Side-chain swaps in a minibinder against a CdiI immunity protein

The target was the CdiI immunity protein domain-containing protein from Paludifilum halophilum.

Target sequence: MCDQEKIKDEMFDFLASEFHQDIESPEEALQELIRESDYIVLDNTLKFIKKFLELKISQEEKSEFIKEHACIYFPAIGMTPLEWLKKIATDLEQSVKVKKAEEKGR

Starting binder sequence: STRETLDYAEEVLDMIEEEAKKSPESYNIYERIKTAVESAKGSGKAYEIKKLIRLIIALLRMLLMEDNISEESKERIRELIVALKAVN

Here is the predicted structure of the unmutated complex.
Amino acid sequence: MCDQEKIKDEMFDFLASEFHQDIESPEEALQELIRESDYIVLDNTLKFIKKFLELKISQEEKSEFIKEHACIYFPAIGMTPLEWLKKIATDLEQSVKVKKAEEKGR
Amino acid sequence: STRETLDYAEEVLDMIEEEAKKSPESYNIYERIKTAVESAKGSGKAYEIKKLIRLIIALLRMLLMEDNISEESKERIRELIVALKAVN
């Protein structure tokens, strides 16, 4: 057993719970996640997304994994699955910075 | 109620545990369902509970694909999925 399987399991759980068949849109699902989570939860999410993106598997394999497990029709949002996940990571990184500042009371 | 449905999920997990143990893949899925149920029962946040129930449903569907799970157990899993959808 290797770290790759654990990273894939964490990524599956994230995609299945956050980007499920009943979301209004991928963007609204992301904003709800950000709104409802503290920065510690968001930072942990970002860390395993980065680990997934760094896996030594092909870009095609990463894209197929995302497409298989996120309930998103990627042509409709104008992004490939991998482009979308990278954008999610960027948005989460920014949200962690903002929430961390707010929760410190500054 | 959501609590009664999560209690039912624990009953189903107890019933299928020995079958799930026969395969490392099935046991991994089983343990993740069990953890998600425990987390949902311990959560005070409706948003978290809603998401954990959706995860539980997804993982239960993965168990339906497993050959080591008997048809009787799969029928219980299908009944549980219906109950979970009804409270989510």

Nothing was measured in the laboratory; all structures and binding effects are computational predictions.

The first variant, p.Arg54Tyr in helix 3 of the binder, was predicted to bind much more weakly than the starting design. Arg54 had rested against target His20, hydrogen-bonded to it and formed a salt bridge with target Asp22. The variant could not be placed reliably on the target, perhaps because it lacked that charge pair. The starting design remained the current lead.

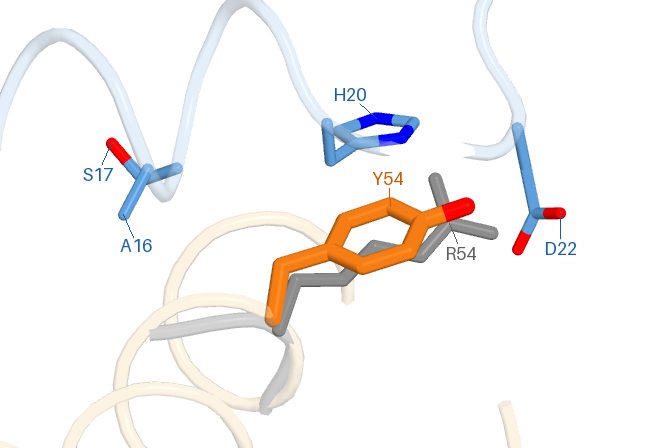
The p.Arg54Tyr swap, overlaid on the earlier pose near target His20 and Asp22, with the old side chain gray, the new one orange and target residues blue. Dashes in these pictures mark polar contacts in a single prediction; the text follows the consensus of the predictions, so the two can differ.

In helix 4, p.Lys85His was predicted to improve binding and was carried forward. Both lysine and histidine only grazed target Gln21, and binder Arg54 lost its hydrogen bond to target His20, so the contacts did not explain the gain.

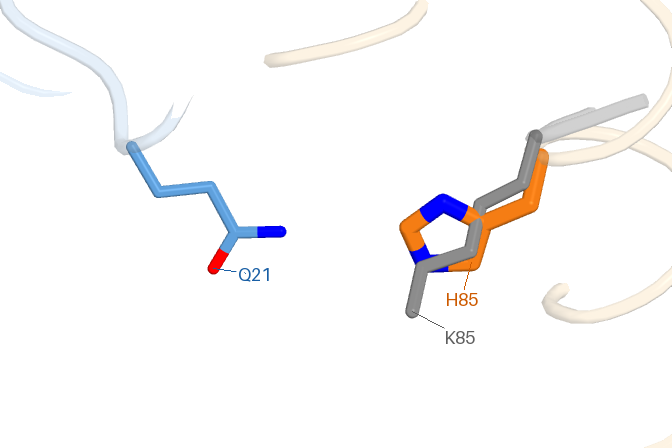
The p.Lys85His swap beside target Gln21.

The variant p.Asn28His/p.Met62Ser/p.Met65Lys was predicted to bind more tightly and became the current lead. In helix 2, His28 kept the hydrogen bond to target Asp9 and added packing against target Met1. In helix 3, Ser62 gave up most of methionine's contact with target Phe12, while Lys65 came just within reach of target Glu68, where Met65 had had no steady partner. Elsewhere, binder Arg32 gained a hydrogen bond to the backbone of target Asp9, binder Lys50 a salt bridge with target Glu32, and binder Leu55 contact with target Phe12. No single swap could be credited.

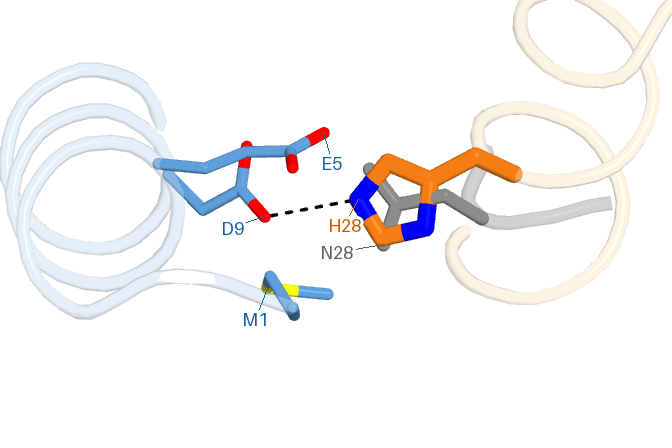
The p.Asn28His swap with target Met1, Glu5 and Asp9.

Shortening a helix 3 side chain with p.Leu59Val was predicted to impair binding severely. Leu59 had lain against target Phe12, and the variant had no dependable binding position. Valine is also hydrophobic, so its shorter reach or poorer fit in a helix may have been responsible.

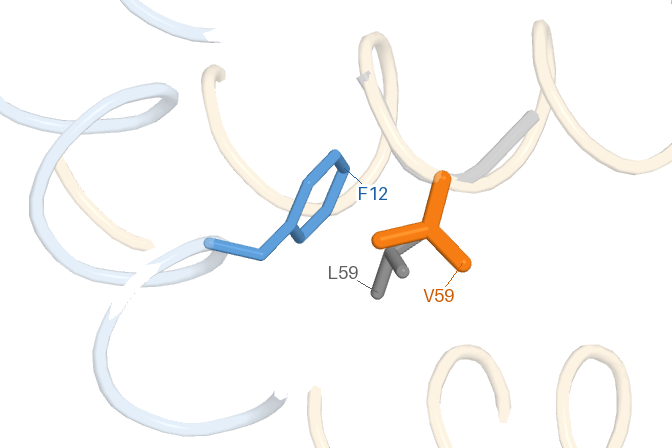
The p.Leu59Val swap beside target Phe12.

With p.Lys50Ile, also in helix 3, the binder was predicted to bind much more weakly. The salt bridge to target Glu32 disappeared, and isoleucine found no lasting contact in its place. This suggested that the charge pair was a substantial part of the interface.

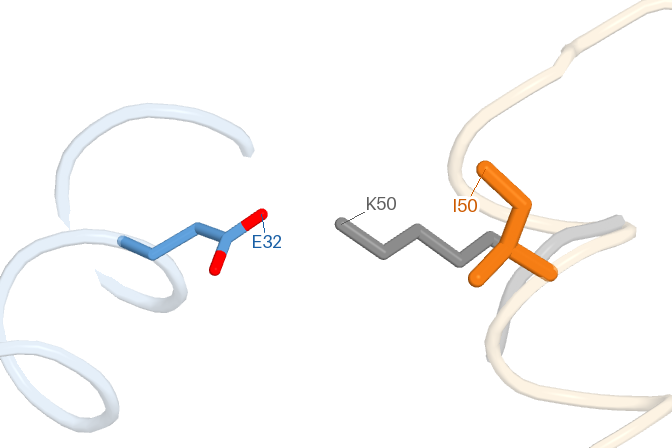
The p.Lys50Ile swap beside target Glu32.

The helix 2 swap p.Arg32Phe was predicted to impair binding greatly. Arg32 had formed salt bridges with target Asp9 and Asp13, besides lying against the former and hydrogen-bonding to its backbone. A phenyl ring offers neither charge nor a hydrogen-bond donor, which probably explained why no convincing complex emerged.

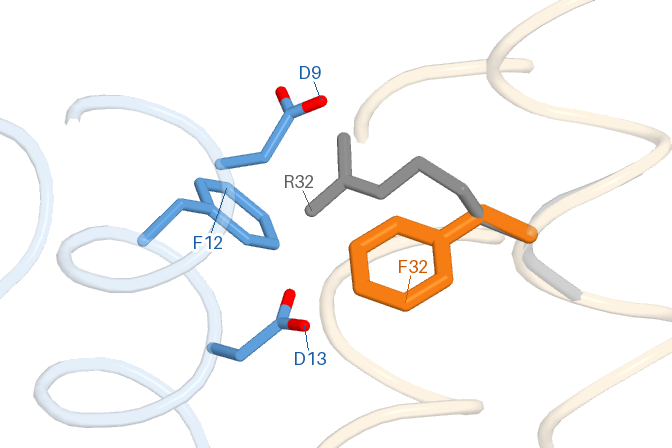
The p.Arg32Phe swap, overlaid on the earlier pose near target Asp9, Phe12 and Asp13.

The combination p.His28Ile/p.Lys50His/p.His85Asn was predicted to bind far more weakly, and its placement was uncertain. Isoleucine could not supply the side-chain hydrogen bond from binder His28 to target Asp9, and a mostly neutral histidine would be a poor substitute for lysine opposite target Glu32. Binder His85 had only brushed target Gln21 and Asp22. The individual effects remained unresolved.

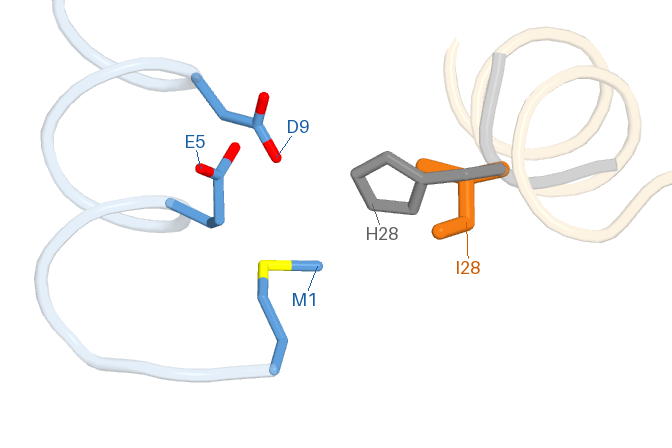
The p.His28Ile swap with target Met1, Glu5 and Asp9.

The variant p.Arg32Asn was predicted to bind much more weakly than the current lead, with no trustworthy model of the complex. Asparagine can donate hydrogen bonds, but it is short and neutral. Together with the phenylalanine result, this implied that target Asp9 and Asp13 called for arginine's charge and reach.

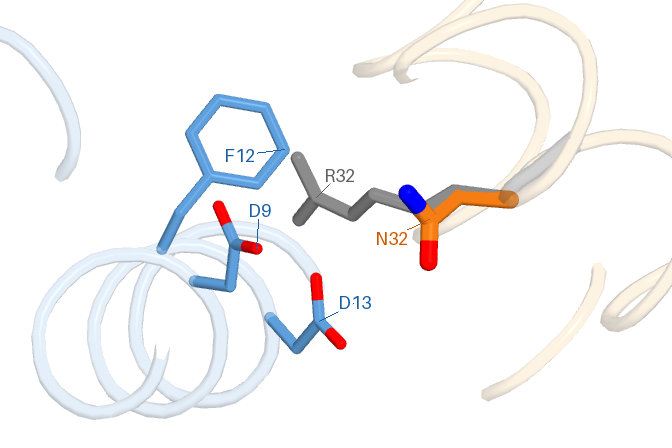
The p.Arg32Asn swap, overlaid on the earlier pose near target Asp9 and Asp13.

In helix 3, p.Tyr47Ile was predicted to impair binding sharply. Tyrosine had hydrogen-bonded to target Glu18 while lying across target Glu32 and Glu36; isoleucine kept only the Glu36 contact. Binder Lys51 gained a salt bridge to target Glu36, but binder Lys50 lost its own to target Glu32. A broad ring with a polar tip apparently suited this acidic patch better than a compact hydrocarbon.

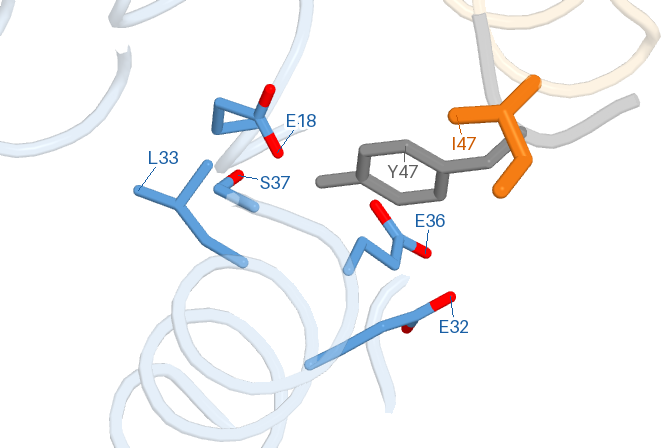
The p.Tyr47Ile swap among target Glu18, Glu32 and Glu36.

Placing phenylalanines along helix 3, in p.Lys50Phe/p.Leu55Phe/p.Ala58Phe, was predicted to impair binding severely. The charge facing target Glu32 was removed, and large rings replaced binder Leu55 and Ala58, both of which had fitted against target Phe12. Crowding may have compounded the lost salt bridge, but the new arrangement was too uncertain to tell.

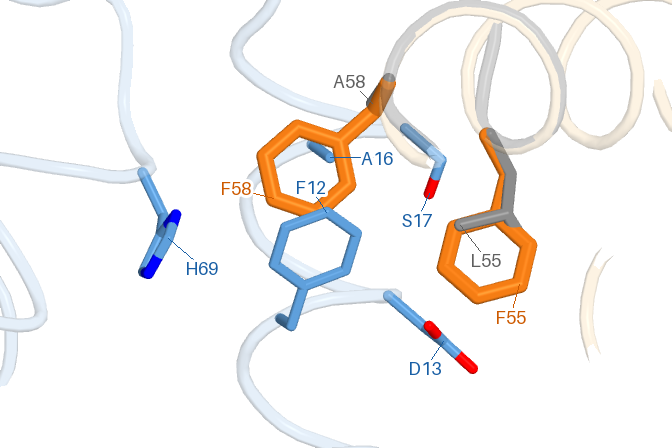
The p.Leu55Phe/p.Ala58Phe swaps, overlaid on the earlier pose near target Phe12, Asp13 and Ala16.

The variant p.His28Ala/p.Arg54Asp/p.Lys65His was predicted to bind far more weakly and could not be positioned with confidence. Alanine removed the ring that had met target Met1 and Asp9, and histidine reduced the positive charge near target Glu68. Aspartate, replacing the arginine against target His20, may also have been repelled by nearby target Asp22.

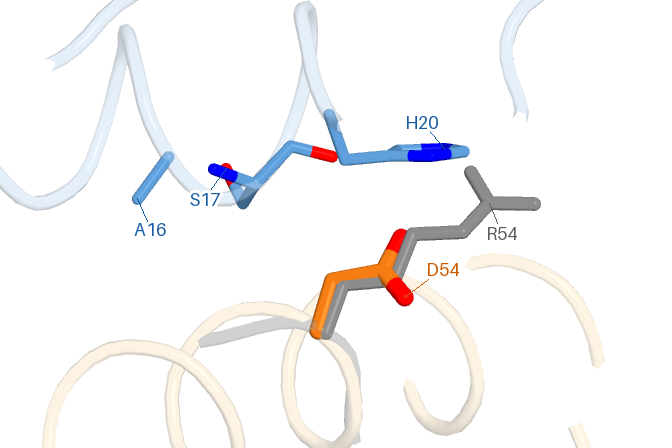
The p.Arg54Asp swap, overlaid on the earlier pose near target Ala16, Ser17 and His20.

Together, p.His28Leu/p.Tyr47Phe/p.Arg61Asn were predicted to impair binding greatly. The first two swaps removed groups that had hydrogen-bonded to target Asp9 and Glu18, and the third shortened a helix 3 residue that had just reached target Gln21. No reliable complex was obtained, and the accompanying swaps left the worth of the tyrosine hydroxyl itself unsettled.

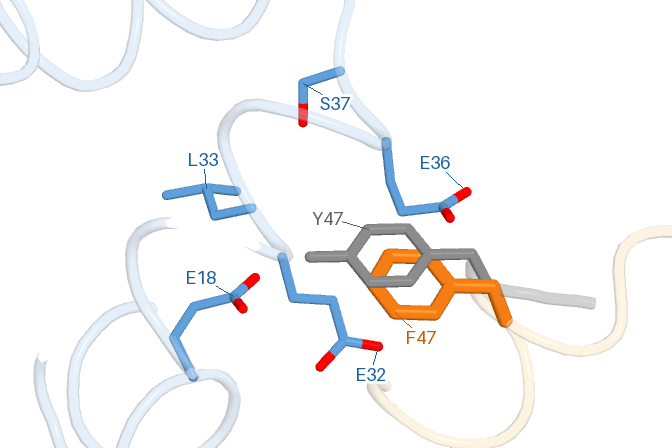
The p.Tyr47Phe swap among target Glu18, Glu32 and Glu36.

Carrying p.Arg32Asp/p.Lys50Arg/p.Leu59Gln, the binder was predicted to bind much more weakly, without a well-defined orientation. In the earlier arrangement, aspartate would have faced the like charges of target Asp9 and Asp13, and polar glutamine the ring of target Phe12. Either could have masked the effect of the charge-preserving swap at binder position 50.

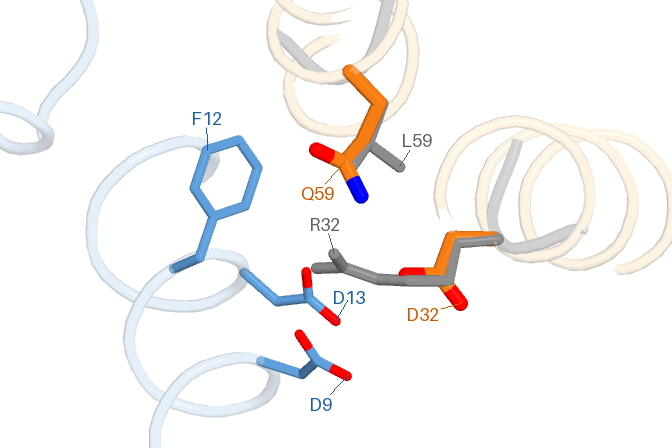
The p.Arg32Asp/p.Leu59Gln swaps, overlaid on the earlier pose near target Asp9, Phe12 and Asp13.

The variant p.Tyr47Glu/p.Lys50Leu/p.Leu55Arg was predicted to bind far more weakly. Glu47 put negative charge close to target Glu32 and Glu36, and Leu50 made no steady contact. Arg55 formed a salt bridge with target Asp13 but lost leucine's contact with target Phe12. Binder His28 also met target Glu5, and binder Lys51 paired with target Glu36. Repulsion and lost contacts seemingly outweighed these additions.

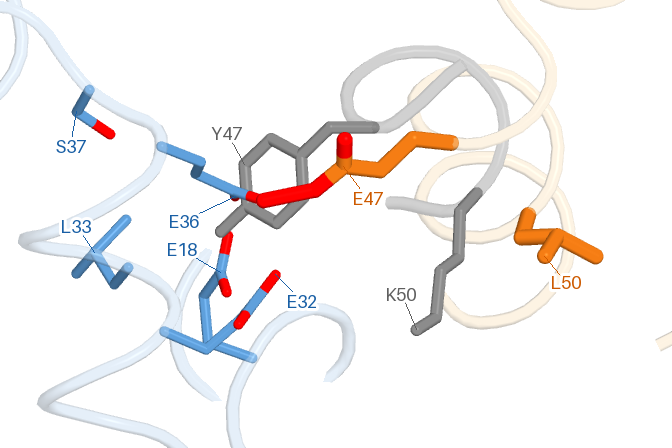
The p.Tyr47Glu/p.Lys50Leu swaps among target Glu18, Glu32 and Glu36.

The helix 3 swaps p.Tyr47Thr/p.Arg54Asn/p.Leu55Pro were predicted to impair binding severely and gave no credible docked structure. Shorter side chains replaced those that had reached the target's glutamate patch and His20. Proline, which lacks a backbone amide hydrogen, may also have distorted the helix where leucine had met target Phe12 and Asp13.

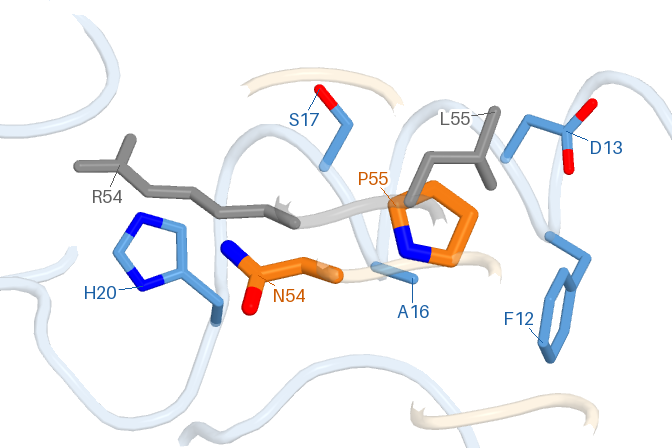
The p.Arg54Asn/p.Leu55Pro swaps with target Phe12, Asp13 and His20.

When p.Arg54Tyr was made again, now alongside His28, Ser62, Lys65 and His85, the variant was predicted to bind much more tightly and became the current lead. In this background Arg54 had merely leaned on target His20, without its original polar contacts. Tyrosine lay against both target His20 and Asp22 and hydrogen-bonded to the latter. Binder His85 also settled against target Asp22 and gained hydrogen bonds to it and to target Gln21. The reversal from the first variant may have arisen because arginine now had less to lose and His85 could share the loop with tyrosine, although no variant isolated which earlier swap mattered.

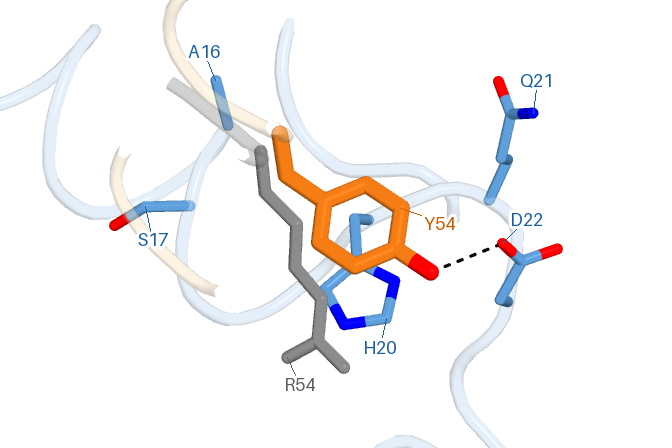
The p.Arg54Tyr swap beside target His20, Gln21 and Asp22.

On this new background, p.Arg32Tyr/p.Ala58Val/p.Ser62Thr was predicted to impair binding greatly, leaving the complex ill-defined. It removed the charge paired with target Asp9 and Asp13 and put branched side chains near target Phe12. The result agreed with the other replacements of binder Arg32, but could not be assigned to that position alone.

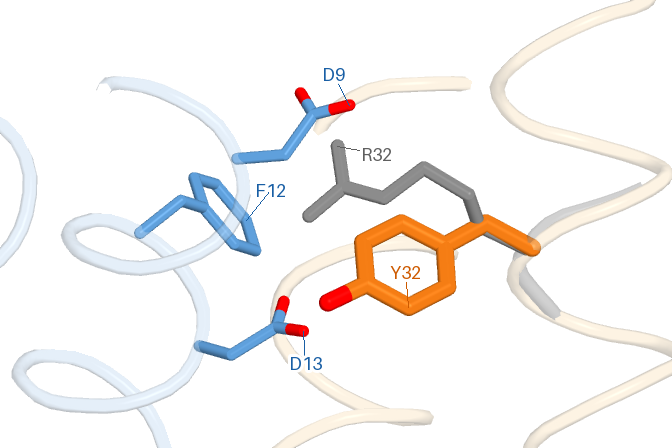
The p.Arg32Tyr swap, overlaid on the earlier pose near target Asp9, Phe12 and Asp13.

The helix 3 swap p.Lys51Asn was predicted to leave binding about unchanged and was not retained. Lysine had lain against target Ser17 and Glu18, with salt bridges to target Glu18 and Glu32. Asparagine kept the Ser17 contact and hydrogen-bonded to Glu18, which apparently compensated for the missing charge.

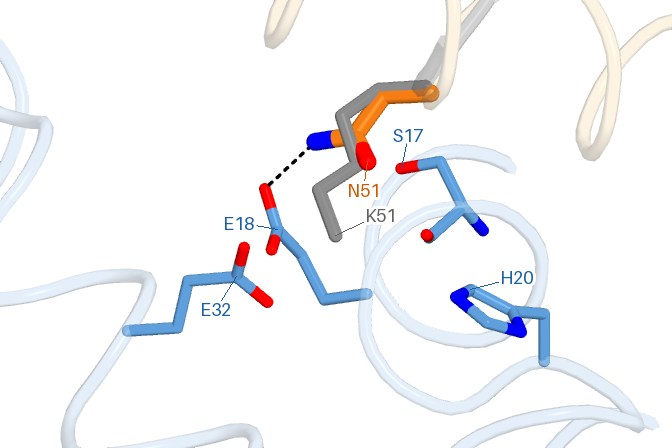
The p.Lys51Asn swap with target Ser17, Glu18 and Glu32.

On its own, p.Ala58Val was predicted to impair binding sharply. Valine kept alanine's contact with target Phe12 and added target Ala16. However, binder Lys65 lost the salt bridge it had by then formed with target Glu68, and binder His85 lost its hydrogen bonds to target Gln21 and Asp22. The extra bulk probably wedged the surfaces apart.

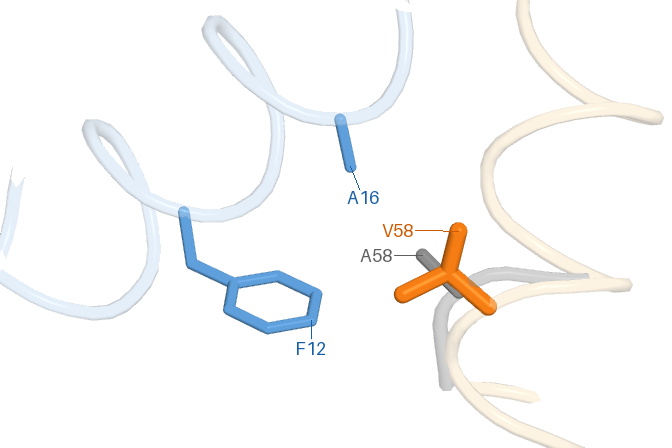
The p.Ala58Val swap beside target Phe12 and Ala16.

The best design overall carried p.Asn28His/p.Arg54Tyr/p.Met62Ser/p.Met65Lys/p.Lys85His and was predicted to bind much more tightly than the starting design, with a confidently modelled interface.

Final binder sequence: STRETLDYAEEVLDMIEEEAKKSPESYHIYERIKTAVESAKGSGKAYEIKKLIYLIIALLRSLLKEDNISEESKERIRELIVALHAVN

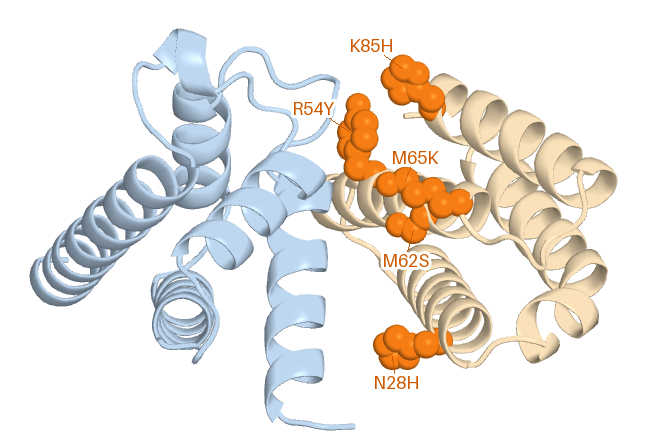
The final complex, with the target pale blue, the binder pale orange and the side chains that differ from the start as orange spheres.

The predictions favored a binder that fitted closely around target Phe12, with leucines at binder positions 55 and 59 and a small alanine at 58. Around this center, they favored partners for the target's acidic residues: binder Arg32 for Asp9 and Asp13, binder Lys50 for Glu32, and binder Tyr47 for Glu18, Glu32 and Glu36. The target loop from His20 to Asp22 was best served by binder Tyr54 alongside His85 and Arg61, although tyrosine helped only in the later background. Binder His28 and Lys65 belonged to a favorable combination without being tested alone, and position 51 accepted either lysine or asparagine.

The predictions disfavored losing the positive charge at binder positions 32 or 50, trading Tyr47 for an aliphatic residue, shortening Leu59 and enlarging Ala58. Combined swaps also argued, less directly, against acidic side chains facing the target's carboxylates and against proline within helix 3.